The target is a pyridoxamine 5'-phosphate oxidase family protein.

Target sequence: MDTILKSAINILEQNTLLTLTTVDKNQPCSCTAYYVFDEELNLYIWTDPQTLHCKNIERNPKVSVSIFNSGQEWGSFLQGLQTLGKAIVVSEKELTKAGNLYLQRYPQSSNFVKTPKDFHSEKFQSRIYKIELEKIKVLDEKIFGKEEFRELTIKRS

Starting minibinder sequence: EIVIVPFDSGGLLDSNYQKELDRIIERLNLKEGEEGILTVLIKGVTPEEAAEKVKNAKSSKYEILETSVEAYPISSDTQFIAATFVVRKKS

Computed backbone of the complex, before any changes:
Amino acid sequence: MDTILKSAINILEQNTLLTLTTVDKNQPCSCTAYYVFDEELNLYIWTDPQTLHCKNIERNPKVSVSIFNSGQEWGSFLQGLQTLGKAIVVSEKELTKAGNLYLQRYPQSSNFVKTPKDFHSEKFQSRIYKIELEKIKVLDEKIFGKEEFRELTIKRS
Amino acid sequence: EIVIVPFDSGGLLDSNYQKELDRIIERLNLKEGEEGILTVLIKGVTPEEAAEKVKNAKSSKYEILETSVEAYPISSDTQFIAATFVVRKKS
């Protein structure tokens, strides 16, 4: 029944990098970051608040995110996500959740951090930002056919 | 089109769950006799516990035509639990 949701979750699991698009008025800016995701379709990135994209988020939280495997061969059945949402730096409660997700997904991060809260320690410039997805466009050509997109609308509280 | 609603498990698993479900279904903005599909993402329970509560869901304003619960693992100790409702607004 939720074939579209299952496809979206599989694409989230199969990838590690996202492209984030932010705006300064009418000027888009993109960046690439590793991500984790949670059981409510939130994404999390660990990135420096002094970057252009974080300054953009402070002024306008509206963002888009693209997730796909850039190694997909020409002519194959393509998979990818095109999303809309809002971004904000995490609260202390959200830091613990996101930090645990990072430690679980990227075990090599234990070379740098020991607890979830260490992602916000004074020795790092980076902070965790949550991206609350509001719309997901799913391309999964093996399931839905070539060039056939499906949409999920996520309505928060 | 499928509407996804992330939801705190407490609302679906306590005595108030019917009121909360009605509130969530209203987000579909169905007209009388119209059918819609709603998926609620829940956490903090087993798929079996979620299925039991979802199976017994009732509404005074909506006909609940079908229900299903499916779990999607995302890590060793974290999973999506998707409760899907096919509903129709009563005349």

All structures and effects on binding described here are computed, from a model's assessment of the interface, and none is measured.

The first design substitutes I74H in the binder's third strand. The starting binder cannot be placed reliably on the target, so I74 has no contacts to assign. There is reason to expect that I74H weakens binding. The placement remains uncertain, leaving no structural explanation, and the starting sequence stays the current lead.

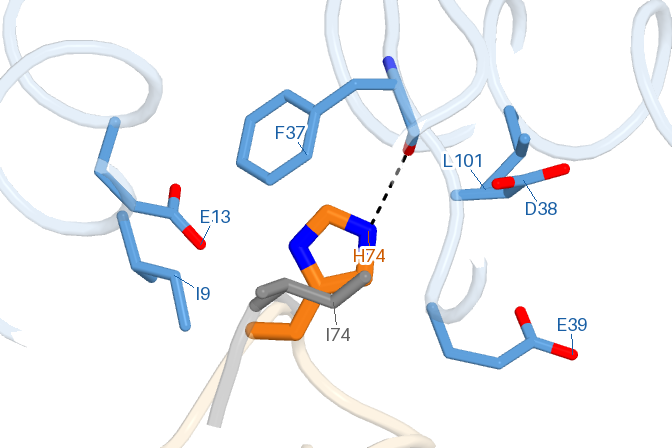
I74H near target I9, F37 and D38, with the old side chain in gray, the new one in orange and the target's residues in blue. Dashes in these pictures mark polar contacts in a single prediction; the description keeps to bonds found in a majority of the models.

P73Y and S75D are introduced together in the same strand, again at positions without established contacts. The predicted call is worse. This design also lacks a dependable binding mode, and the loss cannot be assigned to either substitution. Both are dropped.

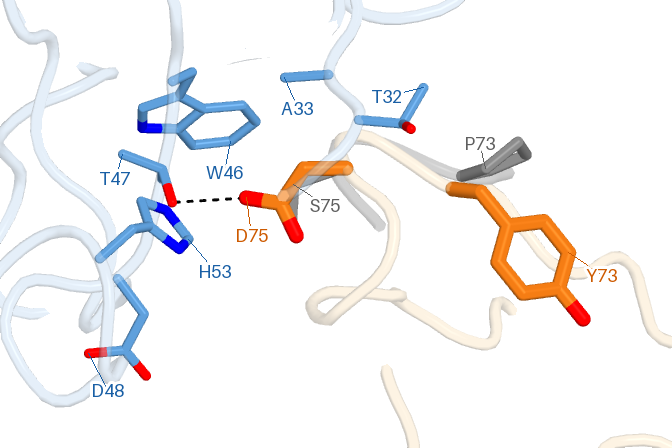
P73Y and S75D near target W46, D48 and H53, with the old binder laid onto the new pose.

F80R replaces an aromatic residue in the fourth strand, whose partners are likewise undefined, with a positively charged one. In this binder it is predicted to impair binding. No reliable arrangement emerges to explain why, and F80 is kept.

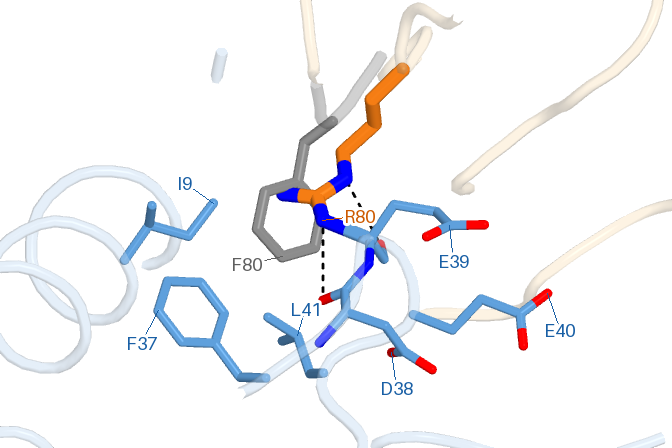
F80R near target I9, F37, E39 and E40.

T39I alters the second strand, where the threonine has no known contacts. There is reason to expect stronger binding. The binder now takes a defined position, with its I39 lying against target D2 and L5. Isoleucine keeps the β-branching that suits a strand while exchanging a hydroxyl for hydrocarbon, which probably makes it a better neighbour for the nonpolar L5. This design becomes the current lead.

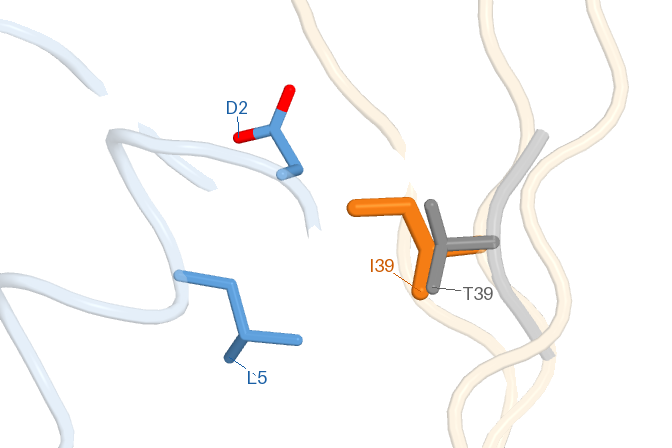
T39I with target D2 and L5.

I2V shortens a residue in the binder's first strand that touches target I4 and L152 and forms a backbone hydrogen bond with target T153. The computed call is no appreciable difference. Valine gives up the I4 contact but retains L152 and the backbone bond, while binder R27 gains a backbone hydrogen bond with target K155. The smaller branched side chain appears sufficient to preserve the strand pairing. The current lead keeps I2.

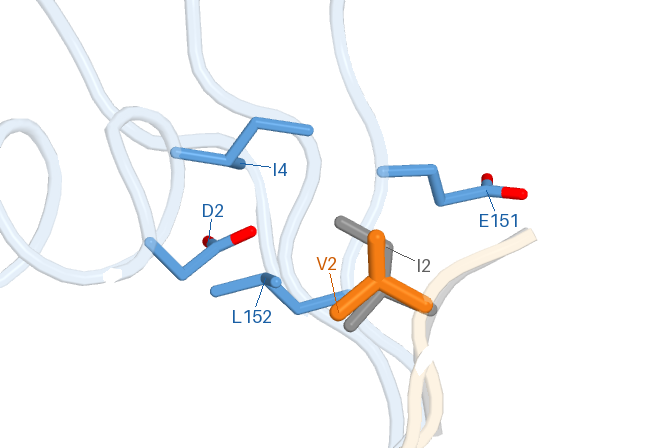
I2V with target I4 and L152.

E70D shortens a third-strand glutamate that rests against target M1 and hydrogen-bonds to its backbone. The substitution is predicted to have little effect on binding. Aspartate loses both interactions and sits near the like charge of target D2. That this costs so little suggests that the M1 interactions of E70 are not a major support. E70D is not carried forward.

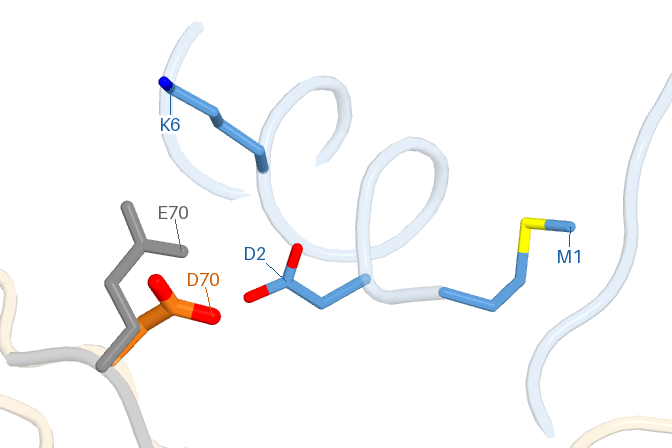
E70D with target M1, D2 and K6.

D77H changes a binder loop residue that only grazes target Q104. Binding is expected to be neither stronger nor weaker. Histidine makes the same marginal contact, and elsewhere binder P6 reaches target R156 and binder F80 reaches target D38, without evident benefit. Position 77 probably lies too far toward the edge of the interface for this exchange to matter, and the current lead stands.

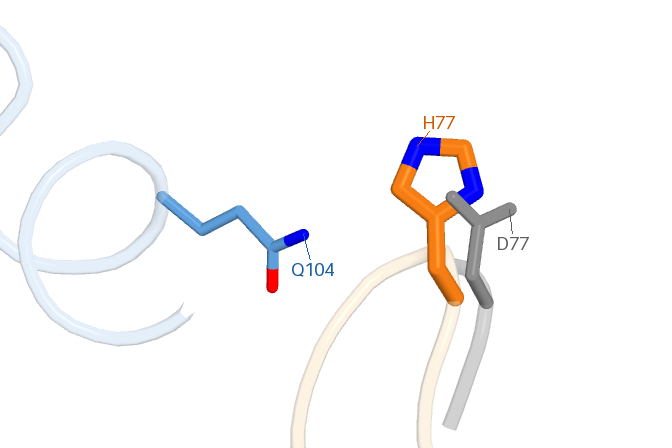
D77H with target Q104.

The next design combines R27N in the binder's first helix with A83G in its fourth strand. R27 lies against target K155 and hydrogen-bonds to its backbone, whereas A83 has no persistent contact. The prediction for the pair is better binding. Neither new residue maintains contact with the target, so the contacts do not explain the gain. Removing a positive charge near K155 might help, but neither substitution is tested alone. Both enter the current lead.

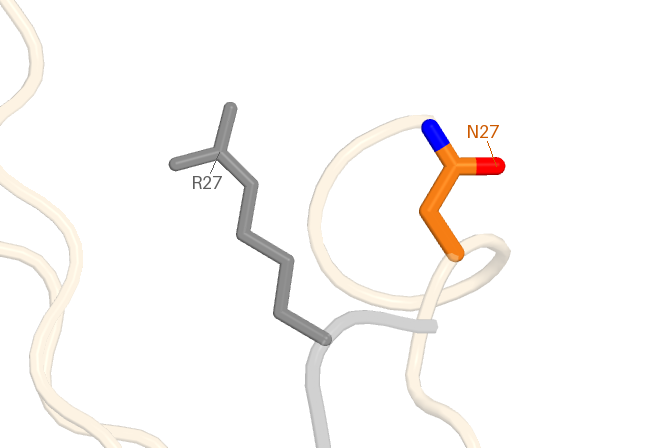
R27N, with the old binder laid onto the new pose and no target residue close enough to be drawn.

D8A and A82Y are made together. Binder D8, in the first strand, brushes target E40, and binder A82, in the fourth, sits against target M1. The pair is predicted to impair binding severely, and the binder can no longer be positioned with confidence. A tyrosine may be too large for the space that alanine occupies beside M1, although an effect of D8A cannot be excluded. Neither is retained.

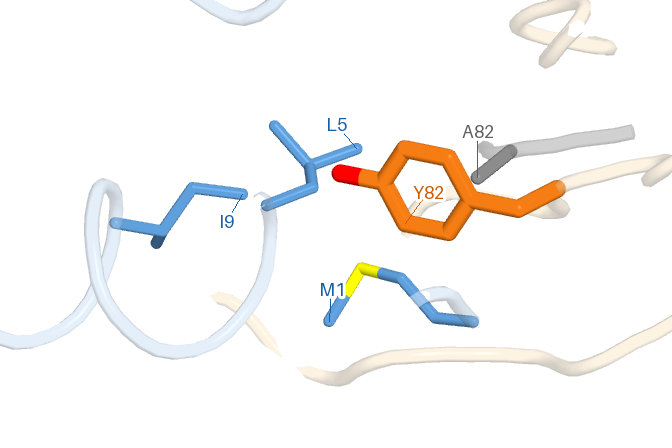
A82Y with target M1, L5 and I9.

I74W places a large aromatic ring at a binder position that now contacts target F37 and D38. There is reason to expect weaker binding. Tryptophan keeps both partners and extends to target E13, and binder Y72 gains contact with target K6. However, binder D77 loses a hydrogen bond to target Q104, and binder T78 parts from target E39. The ring plausibly displaces the adjoining loop, so that its extra reach comes at its neighbours' expense. I74 stays.

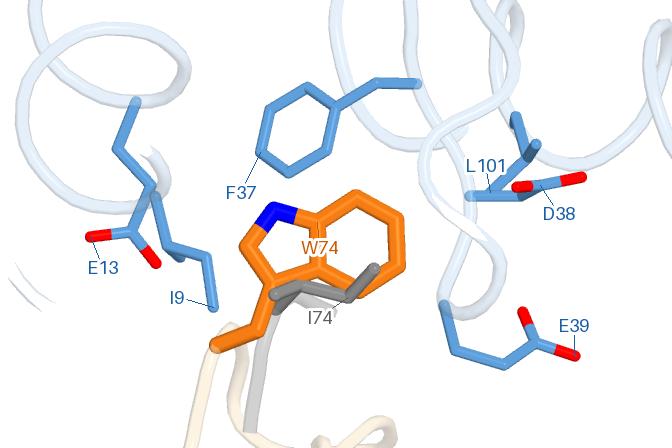
I74W with target E13, F37 and D38.

I2M returns to the binder isoleucine that touches target I4 and L152 and pairs with the backbone of T153. The computed call is worse. Methionine loses all these interactions and lies against target D2 instead. Since valine is tolerated here, the likely requirement is a β-branched side chain that holds the end of the strand extended, which flexible methionine does less well. The current lead is unchanged.

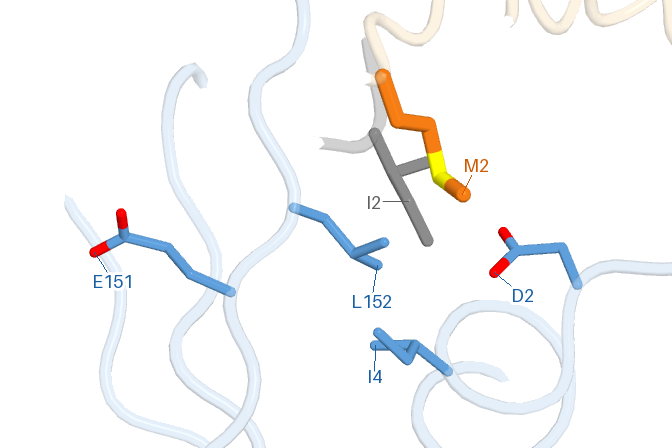
I2M with target D2, I4 and L152.

F80R is tried again, now in a binder whose F80 contacts target I9, F37, E39 and L41. Here it is predicted to impair binding greatly. Arginine forms salt bridges with target E39 and E40 but abandons the hydrophobic partners. Binder I74 gains contact with target E39, while binder K43 loses it, and the binder's own L41 separates from target E40 and L41. Exposed salt bridges, which compete with water, apparently cannot replace the nonpolar packing. The substitution is again discarded.

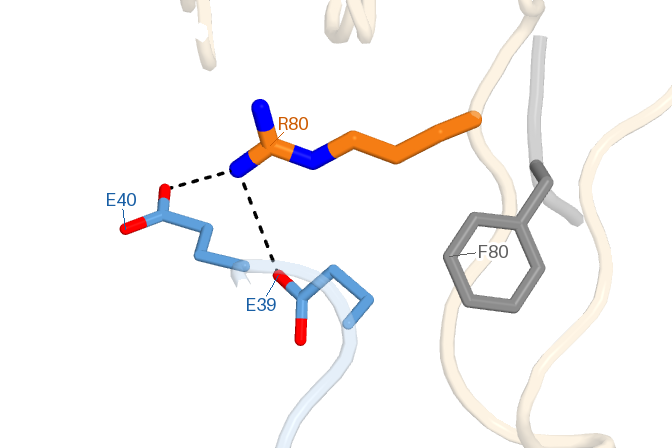
F80R with target E39 and E40, with the old binder laid onto the new pose.

P6A and I74R alter separate parts of the binder. P6, in the first strand, contacts target E40, I154 and R156, and I74 contacts target F37 and D38. There is reason to expect much weaker binding. Alanine only skims target K155, arginine finds no lasting partner, and the binder shifts. Its first strand slips in register: binder V5 takes over from binder I4 in touching target L152 and pairing with T153, and binder V3 moves from target K155 to L152. Loss of either nonpolar anchor could be responsible, and both substitutions are dropped.

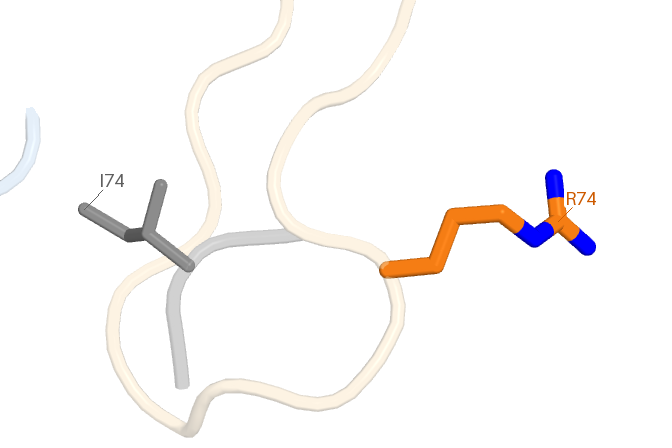
I74R, with the old binder laid onto the new pose and no target residue close enough to be drawn.

L41I exchanges the binder's second-strand leucine, which rests against target E40 and L41, for its isomer. The predicted call is far worse, and no trustworthy binding mode remains. Because size and hydrophobicity are essentially unchanged, shape is the likely cause: isoleucine branches closer to the backbone and may not fill the same space. The current lead retains leucine.

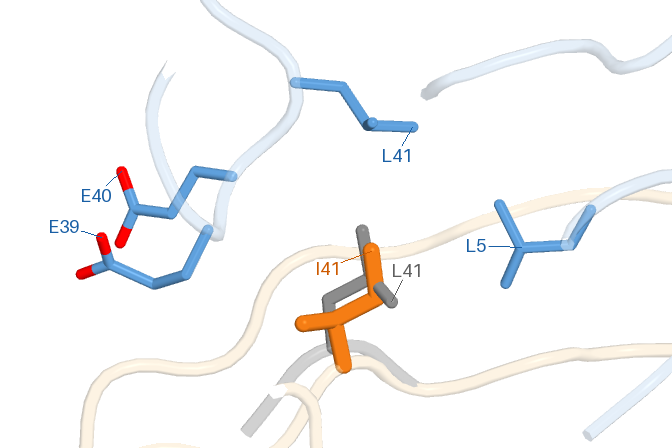
L41I with target L5, E40 and L41.

L41Y puts an aromatic side chain at the same binder position, in place of the leucine touching target E40 and L41. It is predicted to impair binding severely. The binder's placement again becomes uncertain, so no new contacts can be assigned. A long, rigid ring may not fit where leucine does, consistent with a site selective for shape. L41Y is set aside.

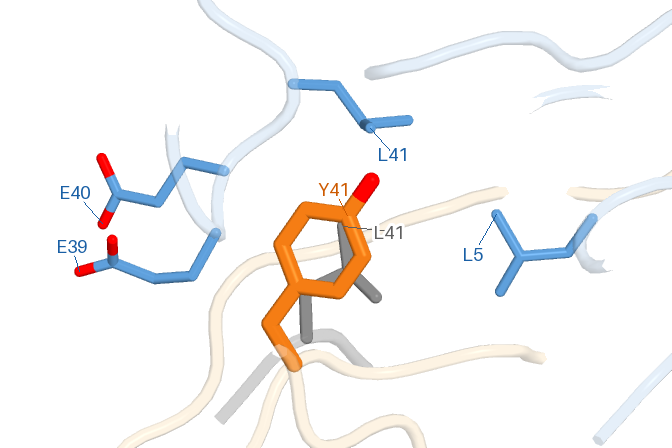
L41Y with target L5, E40 and L41.

F80L substitutes a smaller aliphatic residue for the binder phenylalanine that contacts target I9, F37, E39 and L41. There is reason to expect stronger binding. Leucine gives up F37 but keeps the other partners. Binder S76 gains hydrogen bonds to target Q104, and binder Y72 settles against target K6 while losing its hydrogen bonds to target N10 and E13. Binder E70 also loses its bond to the backbone of target M1. Unlike arginine, leucine preserves the nonpolar contact, and its smaller bulk may let the sheet seat more comfortably. This design becomes the current lead.

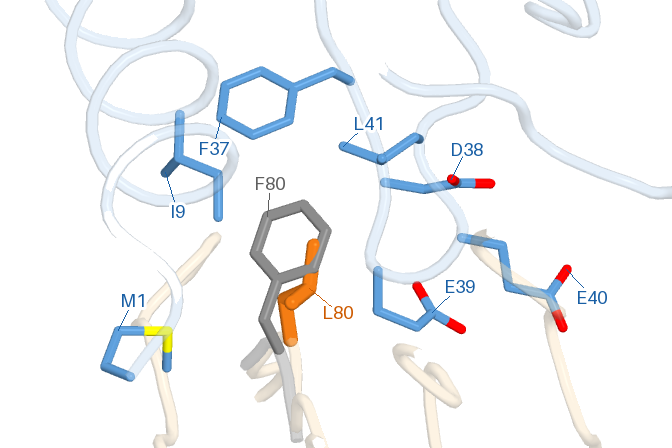
F80L with target I9, F37, E39 and L41.

L41H introduces a polar ring in place of the binder leucine lying against target E40 and L41. The computed call is far worse, and the complex loses its defined arrangement. Together with the isoleucine and tyrosine results, this suggests that the site needs leucine's particular shape as well as its nonpolar character. The substitution is not kept.

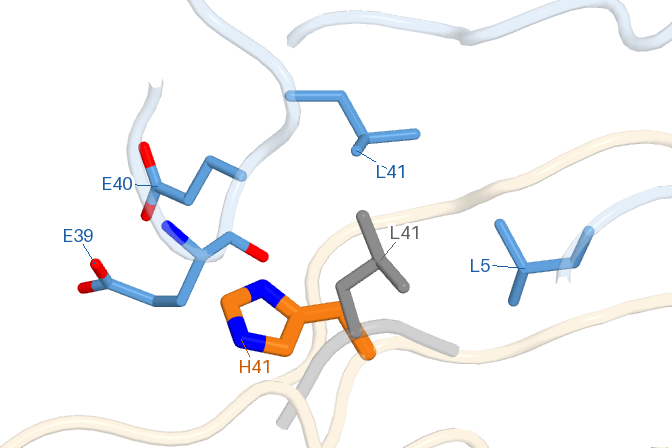
L41H with target L5, E40 and L41.

The best design overall carries R27N, T39I, F80L and A83G. It is predicted to bind far better than the starting binder, with a confidently modelled interface.

Its sequence is: EIVIVPFDSGGLLDSNYQKELDRIIENLNLKEGEEGILIVLIKGVTPEEAAEKVKNAKSSKYEILETSVEAYPISSDTQLIAGTFVVRKKS

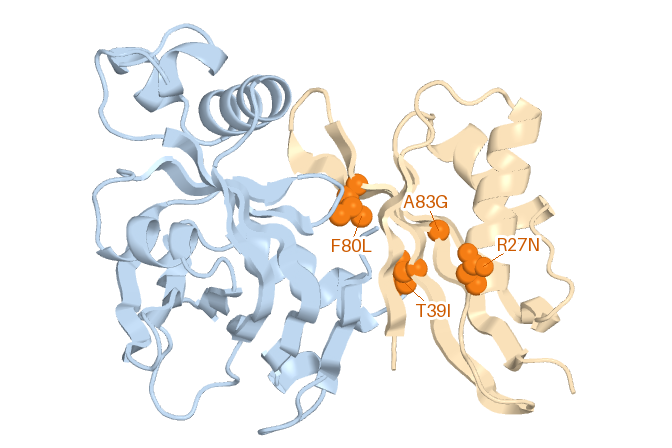
The whole final complex, with the target in pale blue, the binder in pale orange and the side chains that differ from the start as orange spheres.

Against this target, the predictions favor a binder that combines strand pairing with closely fitted aliphatic side chains. The binder's first strand pairs through I2 and I4 with the backbone of target T153 and K155. Position 2 suits a β-branched residue, isoleucine or valine, while binder I4 and P6 cover target L152, I154 and E40. Across the sheet, the favored binder residues are isoleucine at 39 against target L5, leucine at 41 against target E40 and L41, isoleucine at 74 against target F37 and D38, and leucine at 80 against target I9 and L41. Polar interactions border this core, including a salt bridge from binder K43 to target E39 and hydrogen bonds from binder S75 and S76 to target Q104, although their individual contributions are not isolated. Binder positions 70 and 77 tolerate the substitutions tried.

The predictions disfavor methionine at binder position 2, histidine or tryptophan at 74, and every replacement tried for leucine at 41, even its isomer. They also disfavor arginine at 80, despite the acidic target residues nearby: at this interface, a well-fitted nonpolar side chain is expected to be worth more than added salt bridges or added bulk.